Minibinder swaps against a Microbacterium RelE/ParE family toxin

The target is a type II toxin-antitoxin system RelE/ParE family toxin from Microbacterium.

Target sequence: MTKKWVRTRTTAETELQSAIAYYLDEGAADAALGLVDEFEAALDAIGSHPTIGSPRLEIELGIPGVRVFALRTYPYVIIYFDTPEFVDVRHVLHSSRDIPNRLAD

Starting binder: MDDEELEKKGERVRREFREELEKIEKEEGLDEEERIQRIAAILKRIQSKALAQTTDPKQKLYIYLIFRLMGSWLIRWYAERRKRQ

In silico complex, binder last:
């Protein structure tokens, strides 16, 4: 199995749309486009290598299968679960010191 | 006002697409190529409808970007299904 199906949850889709709306509202259309480009590349990388994201939150919080992939250019992280059948993208959050707290809520 | 209004529009578009996708996934007798072509046609129709209802350039770009994302997810979905054949 060389590449898993990557499914995005409604929560993650809403969060990404909020990030896009934020950049567009700031007049930063190039940033919004670049965010989408990098997000698409990130999902492709995750689908090819589901273990590419950090397992630190699984270890720290005891949440089985959770992984974190940080975008390179934008201050956003993708929170996903590597399941046997597919990758389940649950959140797209701004890089903040409270990422573990966001998952608990 | 614009962030909240954009998000509502995005949610309606995604919900409409998800409902159509579920109908197609439930249909028997379609090969995967036919299934993908129908999904792509539905996505294009929904996008054209949303763009026609919008005159604000910011909203048009927003609609373009969310449909681009939905198209990318469709391509990944199709690629996964071909590997399972």
């Amino acid at each position: 199995m060389t590449k898993k199906w990557v499914r995005t949850r409604t929560t993650a889709e809403t969060e990404l749309q909020s990030a896009i709306a934020y950049y567009l509202d700031e007049g930063a259309a190039d940033a919004a486009l670049g965010l989408v480009d990098e997000f698409e590349a990130a999902l492709d990388a995750i689908g090819s290598h589901p273990t590419i994201g950090s397992p630190r939150l699984e270890i720290e919080l005891g949440i089985p299968g959770v992984r974190v992939f940080a975008l390179r250019t934008y201050p956003y992280v993708i929170i996903y679960f590597d399941t046997p059948e597919f990758v389940d993208v649950r959140h797209v959050l701004h890089s903040s010191r409270d990422i573990p707290n966001r998952l608990a809520d | 006002m614009d962030d909240e209004e954009l998000e509502k529009k995005g949610e309606r578009v995604r919900r409409e697409f998800r409902e159509e996708l579920e109908k197609i996934e439930k249909e028997e007798g379609l090969d995967e190529e036919e299934r993908i072509q129908r999904i792509a046609a539905i996505l294009k129709r929904i996008q054209s409808k949303a763009l026609a209802q919008t005159t604000d350039p910011k909203q048009k770009l927003y609609i373009y970007l969310i449909f681009r994302l939905m198209g990318s997810w469709l391509i990944r979905w199709y690629a996964e299904r071909r590997k399972r054949q």

All structures and effects described here are computational predictions for the binding interface, not measurements.

Candidate 1. E11A leaves predicted affinity about the same. Binder E11, in helix 1, only grazes target T14 and Q17, so alanine has little to give up. Binder Y62 also loses contact with target Q17, and binder L65 with target L33, at no evident cost. The starting binder remains the parent sequence, the best design so far and the base for the next swap.

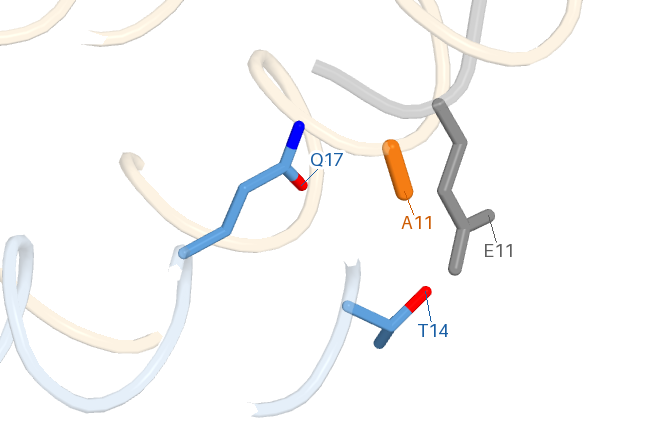
E11A beside target T14 and Q17, with the old side chain in gray, the new one in orange and target residues in blue. These views use one predicted model apiece and draw its polar contacts as dashes; some don't hold up in repeat predictions, and the text doesn't count them.

Candidate 2. L69R ranks about level with the parent sequence. In binder helix 3, L69 lies against target L16, V36, F39 and E40, a mostly hydrophobic patch. The arginine merely brushes target Q17, and the binder adopts a different pose, so the tie does not show that this patch accepts a charge. The swap is not kept.

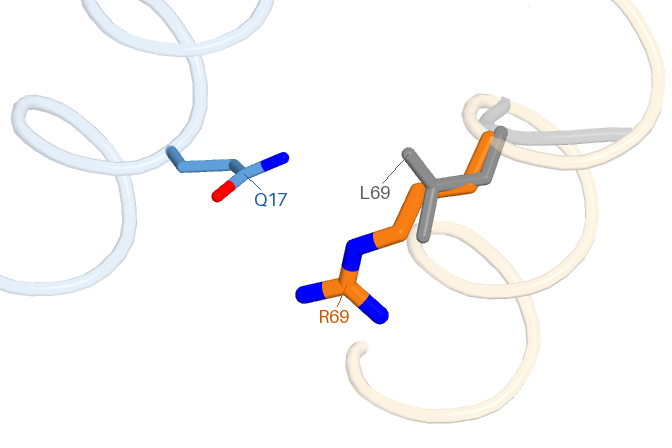
L69R and target Q17, with the old binder superimposed on the new pose.

Candidate 3. With E7L/R76K, predicted binding is essentially unchanged. Binder E7 hydrogen-bonds to target S18; leucine cannot, but rests against target Q17 and S18, perhaps making up the loss. Binder R76 only skims the target around W5 and D44, as does the lysine. Neither swap is carried forward.

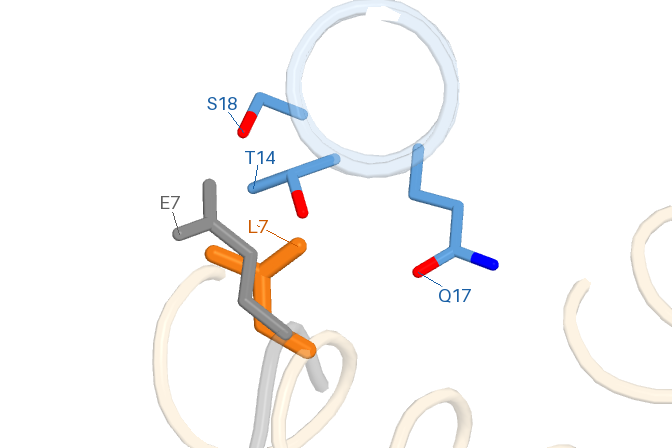
E7L near target T14, Q17 and S18.

Candidate 4. L6M/L21A is expected to be a stronger binder. At binder position 6, in helix 1, leucine and methionine both lean on target A21, while binder position 21 has no lasting contact with the target as either leucine or alanine. Flexible methionine may fit the surface better, but the contacts do not explain the gain, and neither swap can be credited alone. This becomes the parent sequence.

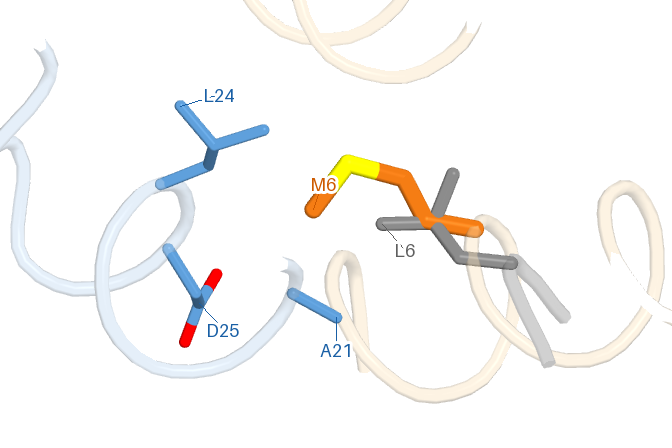
L6M near target A21, L24 and D25.

Candidate 5. Predicted affinity rises sharply with D3Q. Binder D3, at the start of helix 1, places a negative charge close to target D25. Neutral glutamine settles against target A21, Y22 and D25, and binder M6 now reaches D25 as well. Removing the repulsion probably lets this end of the helix sit more snugly. The swap joins the parent sequence.

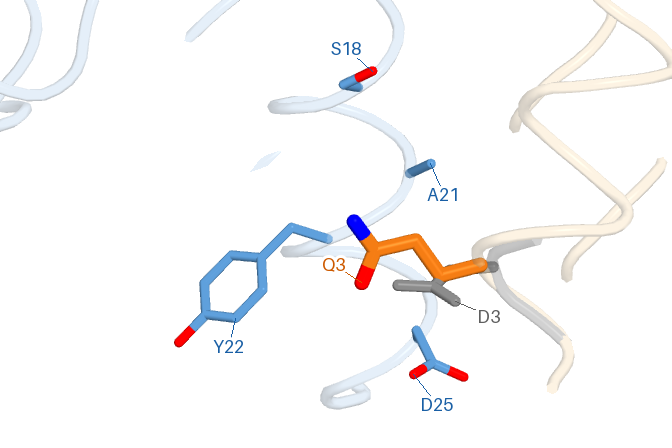
D3Q among target S18, A21, Y22 and D25.

Candidate 6. D2N/L65N ranks far worse. Binder D2 is also near the like charge of target D25, while binder L65, in helix 3, nestles among target I20, A32, L33 and V36. The variant cannot be placed reliably, so its contacts are unknown. A polar amide in that hydrophobic patch is the likelier cause, though the swaps are not tested separately. Both are dropped.

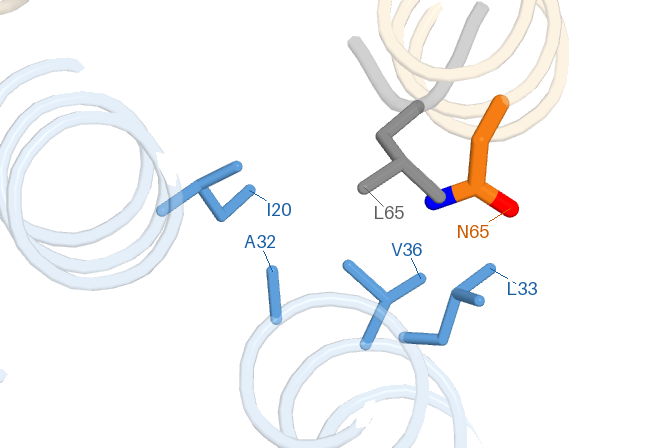
L65N with target I20, A32, L33 and V36, the variant overlaid on the earlier design's pose.

Candidate 7. R68K/L69E/K83H is predicted to destabilize the complex severely, and no dependable binding arrangement emerges. In the parent sequence, R68 forms salt bridges with target D37 and E40, L69 covers the patch around target L16 and F39, and K83 touches target T2 and hydrogen-bonds to the backbone of target K3. Glutamate at 69 would bring a negative charge onto a nonpolar surface beside target E40, a plausible problem, but any of the swaps could contribute. The parent sequence stands.

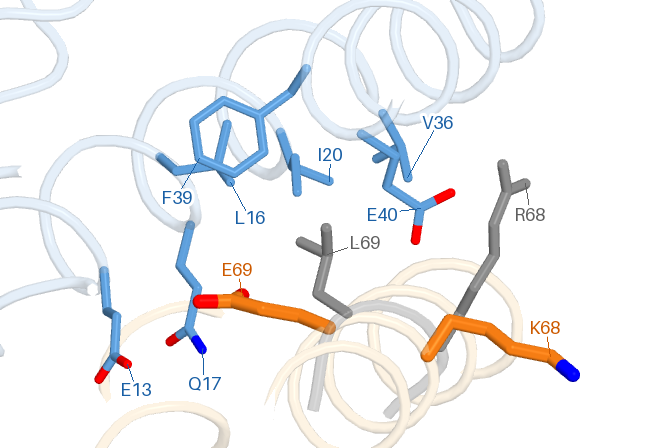
R68K/L69E with target E13, L16, Q17, I20, V36, F39 and E40, the variant overlaid on the earlier design's pose.

Candidate 8. R68Y is predicted to bind far more weakly. Binder R68 lies across target V36 and pairs its positive charge with target D37 and E40. Tyrosine is uncharged and cannot replace those salt bridges, which probably explains why the variant has no trustworthy placement on the target. Arginine stays.

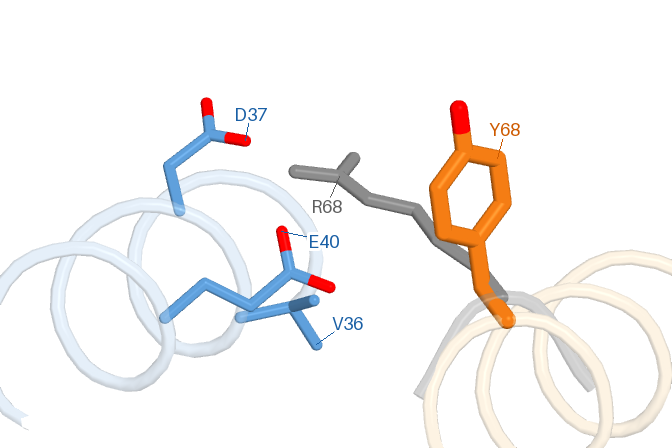
R68Y with target V36, D37 and E40, the variant overlaid on the earlier design's pose.

Candidate 9. Predicted affinity falls with R76L/K83L. Late in binder helix 3, R76 touches target L43, and K83 reaches target T2 and the K3 backbone. Neither leucine keeps a consistent contact, and binder L61 loses target A29. Shorter side chains without hydrogen-bond donors seem ill suited here, although the loss cannot be assigned to either swap. The pair is discarded.

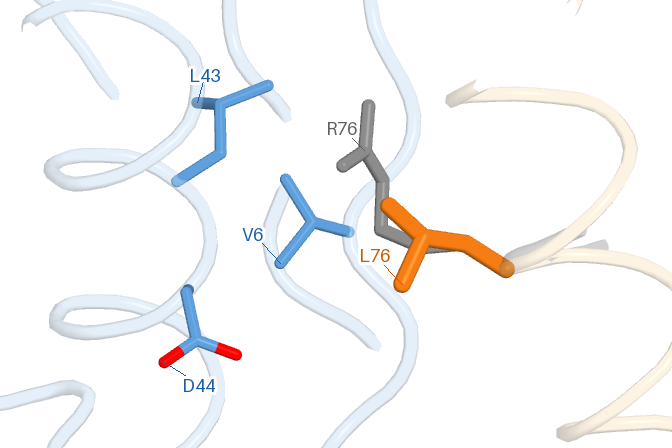
R76L near target V6, L43 and D44.

Candidate 10. R68H is expected to be a much weaker binder. Histidine hydrogen-bonds to target E40 but gives up arginine's salt bridges to target D37 and E40 and its contact with target V36. Binder L69 also loses target F39, while binder W73 picks up target L16. Together with the tyrosine result, this suggests that the position needs a long, positively charged side chain. The parent sequence is unchanged.

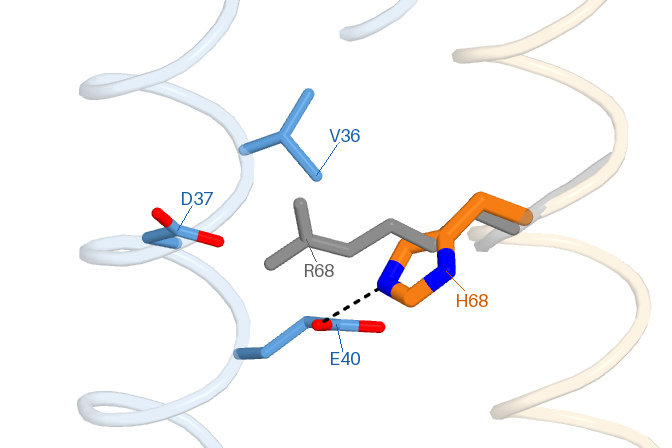
R68H beside target V36, D37 and E40.

Candidate 11. W73G ranks better. In the starting design, binder W73 lies against target T8, E13, F39 and L43, but in the current parent sequence it only grazes T8 and E13. Glycine makes no persistent contact, and binder L61 loses target A29, so the contacts do not account for the gain. The bulky ring may have hindered the fit of helix 3. The swap is carried forward.

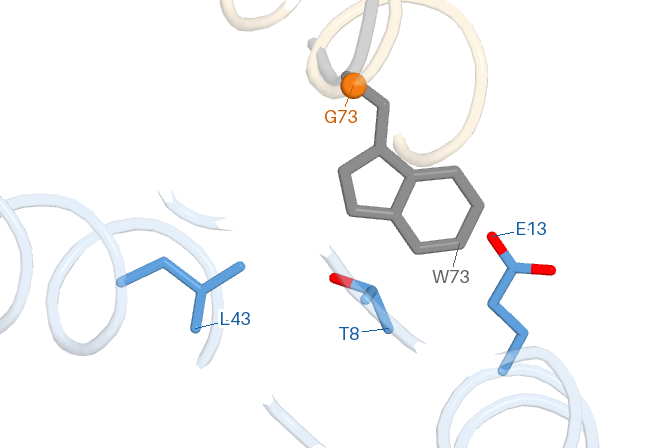
W73G near target T8, E13 and L43.

Candidate 12. G10S is predicted to bind more weakly. Binder G10, in helix 1, is only lightly in touch with target Q17, and serine adds a hydrogen bond to it. Binder Q3 gains a hydrogen bond to the target S18 backbone and binder L61 regains target A29, but binder R14 loses its packing and salt bridge with target E13. Even a small side chain may nudge the helix enough to cost more than it adds. Glycine is retained.

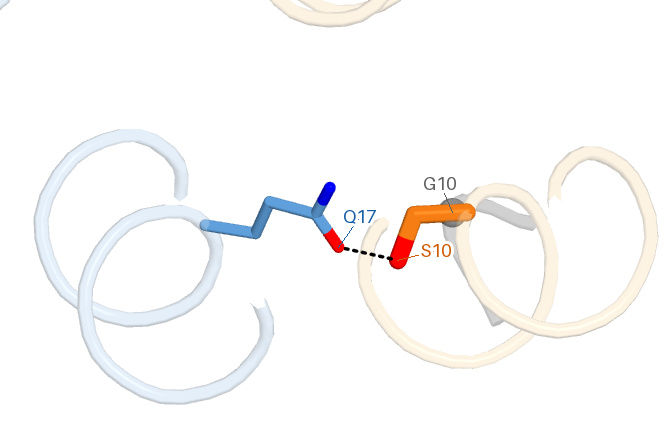
G10S beside target Q17.

Candidate 13. Y62F/W77E/K83R is predicted to stabilize the complex. Phenylalanine at binder position 62 keeps tyrosine's contacts with target Q17, I20, A21 and L24, so the hydroxyl appears dispensable on this largely nonpolar surface. Binder E77 touches target W5 as the tryptophan does, R83 gives up lysine's hydrogen bond to the target K3 backbone, and binder L61 recovers target A29. No single swap can be credited, and all three enter the parent sequence.

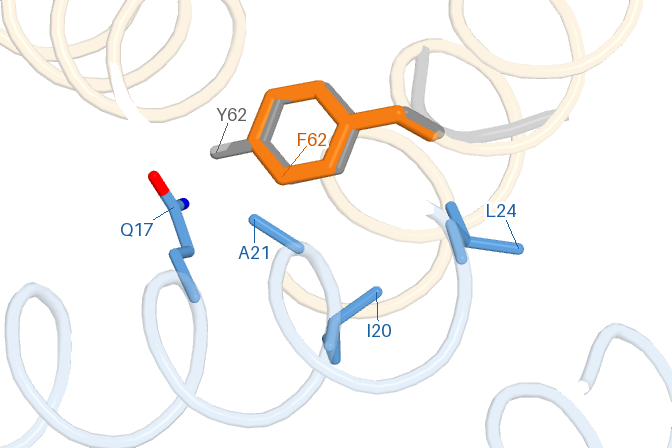
Y62F against target Q17, I20, A21 and L24.

Candidate 14. R76Y ranks worse. In this parent sequence, binder R76 hydrogen-bonds to the backbone of target V6, in a strand, whereas tyrosine only brushes target W5. Binder R18 gains a salt bridge to target E13, but binder L65 loses target L33. A long, flexible hydrogen-bond donor probably suits position 76, in keeping with the earlier lysine and leucine variants. The swap is not kept.

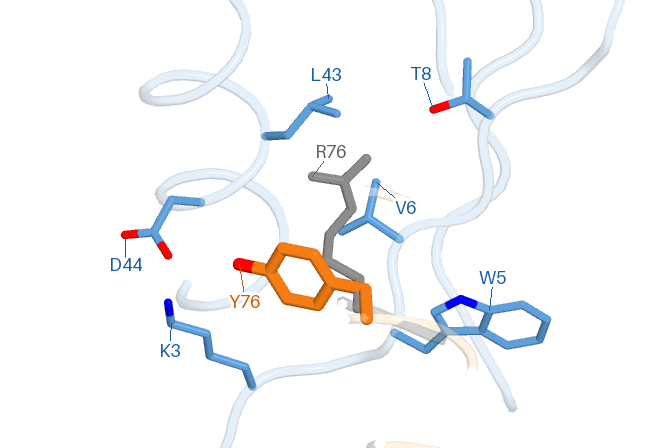
R76Y with target K3, W5, V6, T8, L43 and D44.

Candidate 15. With G10K, predicted affinity falls steeply. Like serine, lysine hydrogen-bonds to target Q17 where glycine hardly reaches it. Binder K58 gains a salt bridge to target D25 and binder D2 moves away from that residue, but binder Q3 comes off target A21 and Y22. Both swaps at position 10 suggest that a side chain here unsettles helix 1, the larger one at greater cost. Glycine stays.

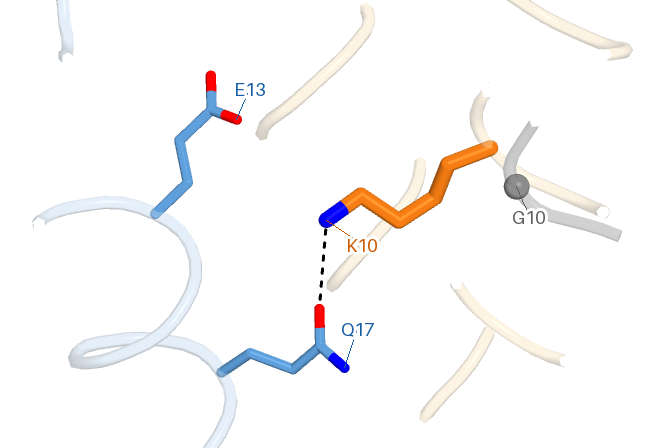
G10K with target E13 and Q17, the old binder superimposed on the new pose.

Candidate 16. E80A makes no clear difference to predicted binding. Alanine touches target W5 just as binder E80 does, so the charge seems unnecessary. Binder R76 trades its hydrogen bond to the target V6 backbone for contact with target L43, and binder R83 hydrogen-bonds to the target K3 backbone. The parent sequence stands.

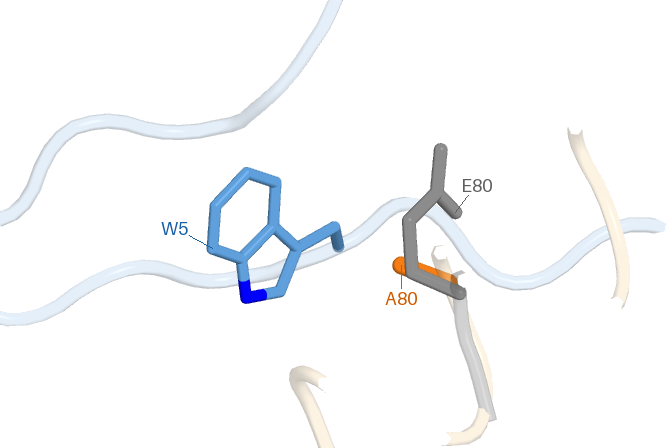
E80A beside target W5.

The best design overall is candidate 13, which carries D3Q/L6M/L21A/Y62F/W73G/W77E/K83R. It ranks far better than the starting binder, and its interface is predicted with confidence.

Final binder: MDQEEMEKKGERVRREFREEAEKIEKEEGLDEEERIQRIAAILKRIQSKALAQTTDPKQKLFIYLIFRLMGSGLIREYAERRRRQ

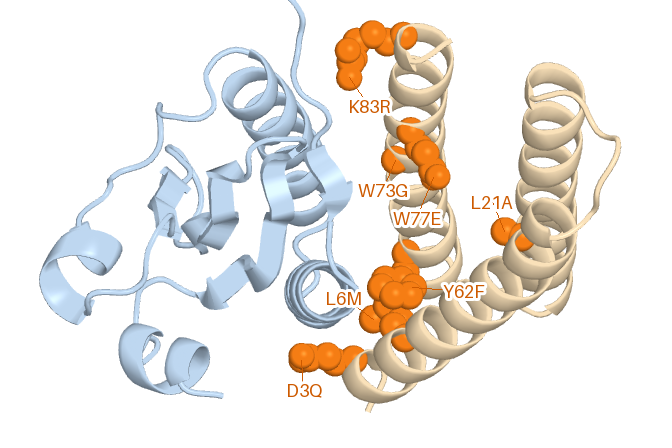
The whole final complex, with the target in pale blue, the binder in pale orange and side chains that differ from the start as orange spheres.

Against this target, the predictions favor a hydrophobic face on binder helix 3, with L61, F62, L65 and L69 covering target L16, I20, L24, A29, A32, L33, V36 and F39. Beside it they favor arginine at binder position 68, paired with target D37 and E40, and a long, basic side chain at 76. On binder helix 1, they favor neutral glutamine at 3 near target D25 and glycine at 10 facing target Q17. The final model also has binder M6 against target A21, binder E7 hydrogen-bonded to target S18 and binder R14 paired with target E13. Binder positions 11 and 80 tolerate alanine.

The predictions argue against aspartate at binder position 3, tyrosine or histidine at 68, tryptophan at 73, tyrosine at 76, and serine or lysine at 10, even though both of the latter add a hydrogen bond. Polar side chains at 65 and 69 also look risky, although that evidence comes from combined swaps and a changed pose.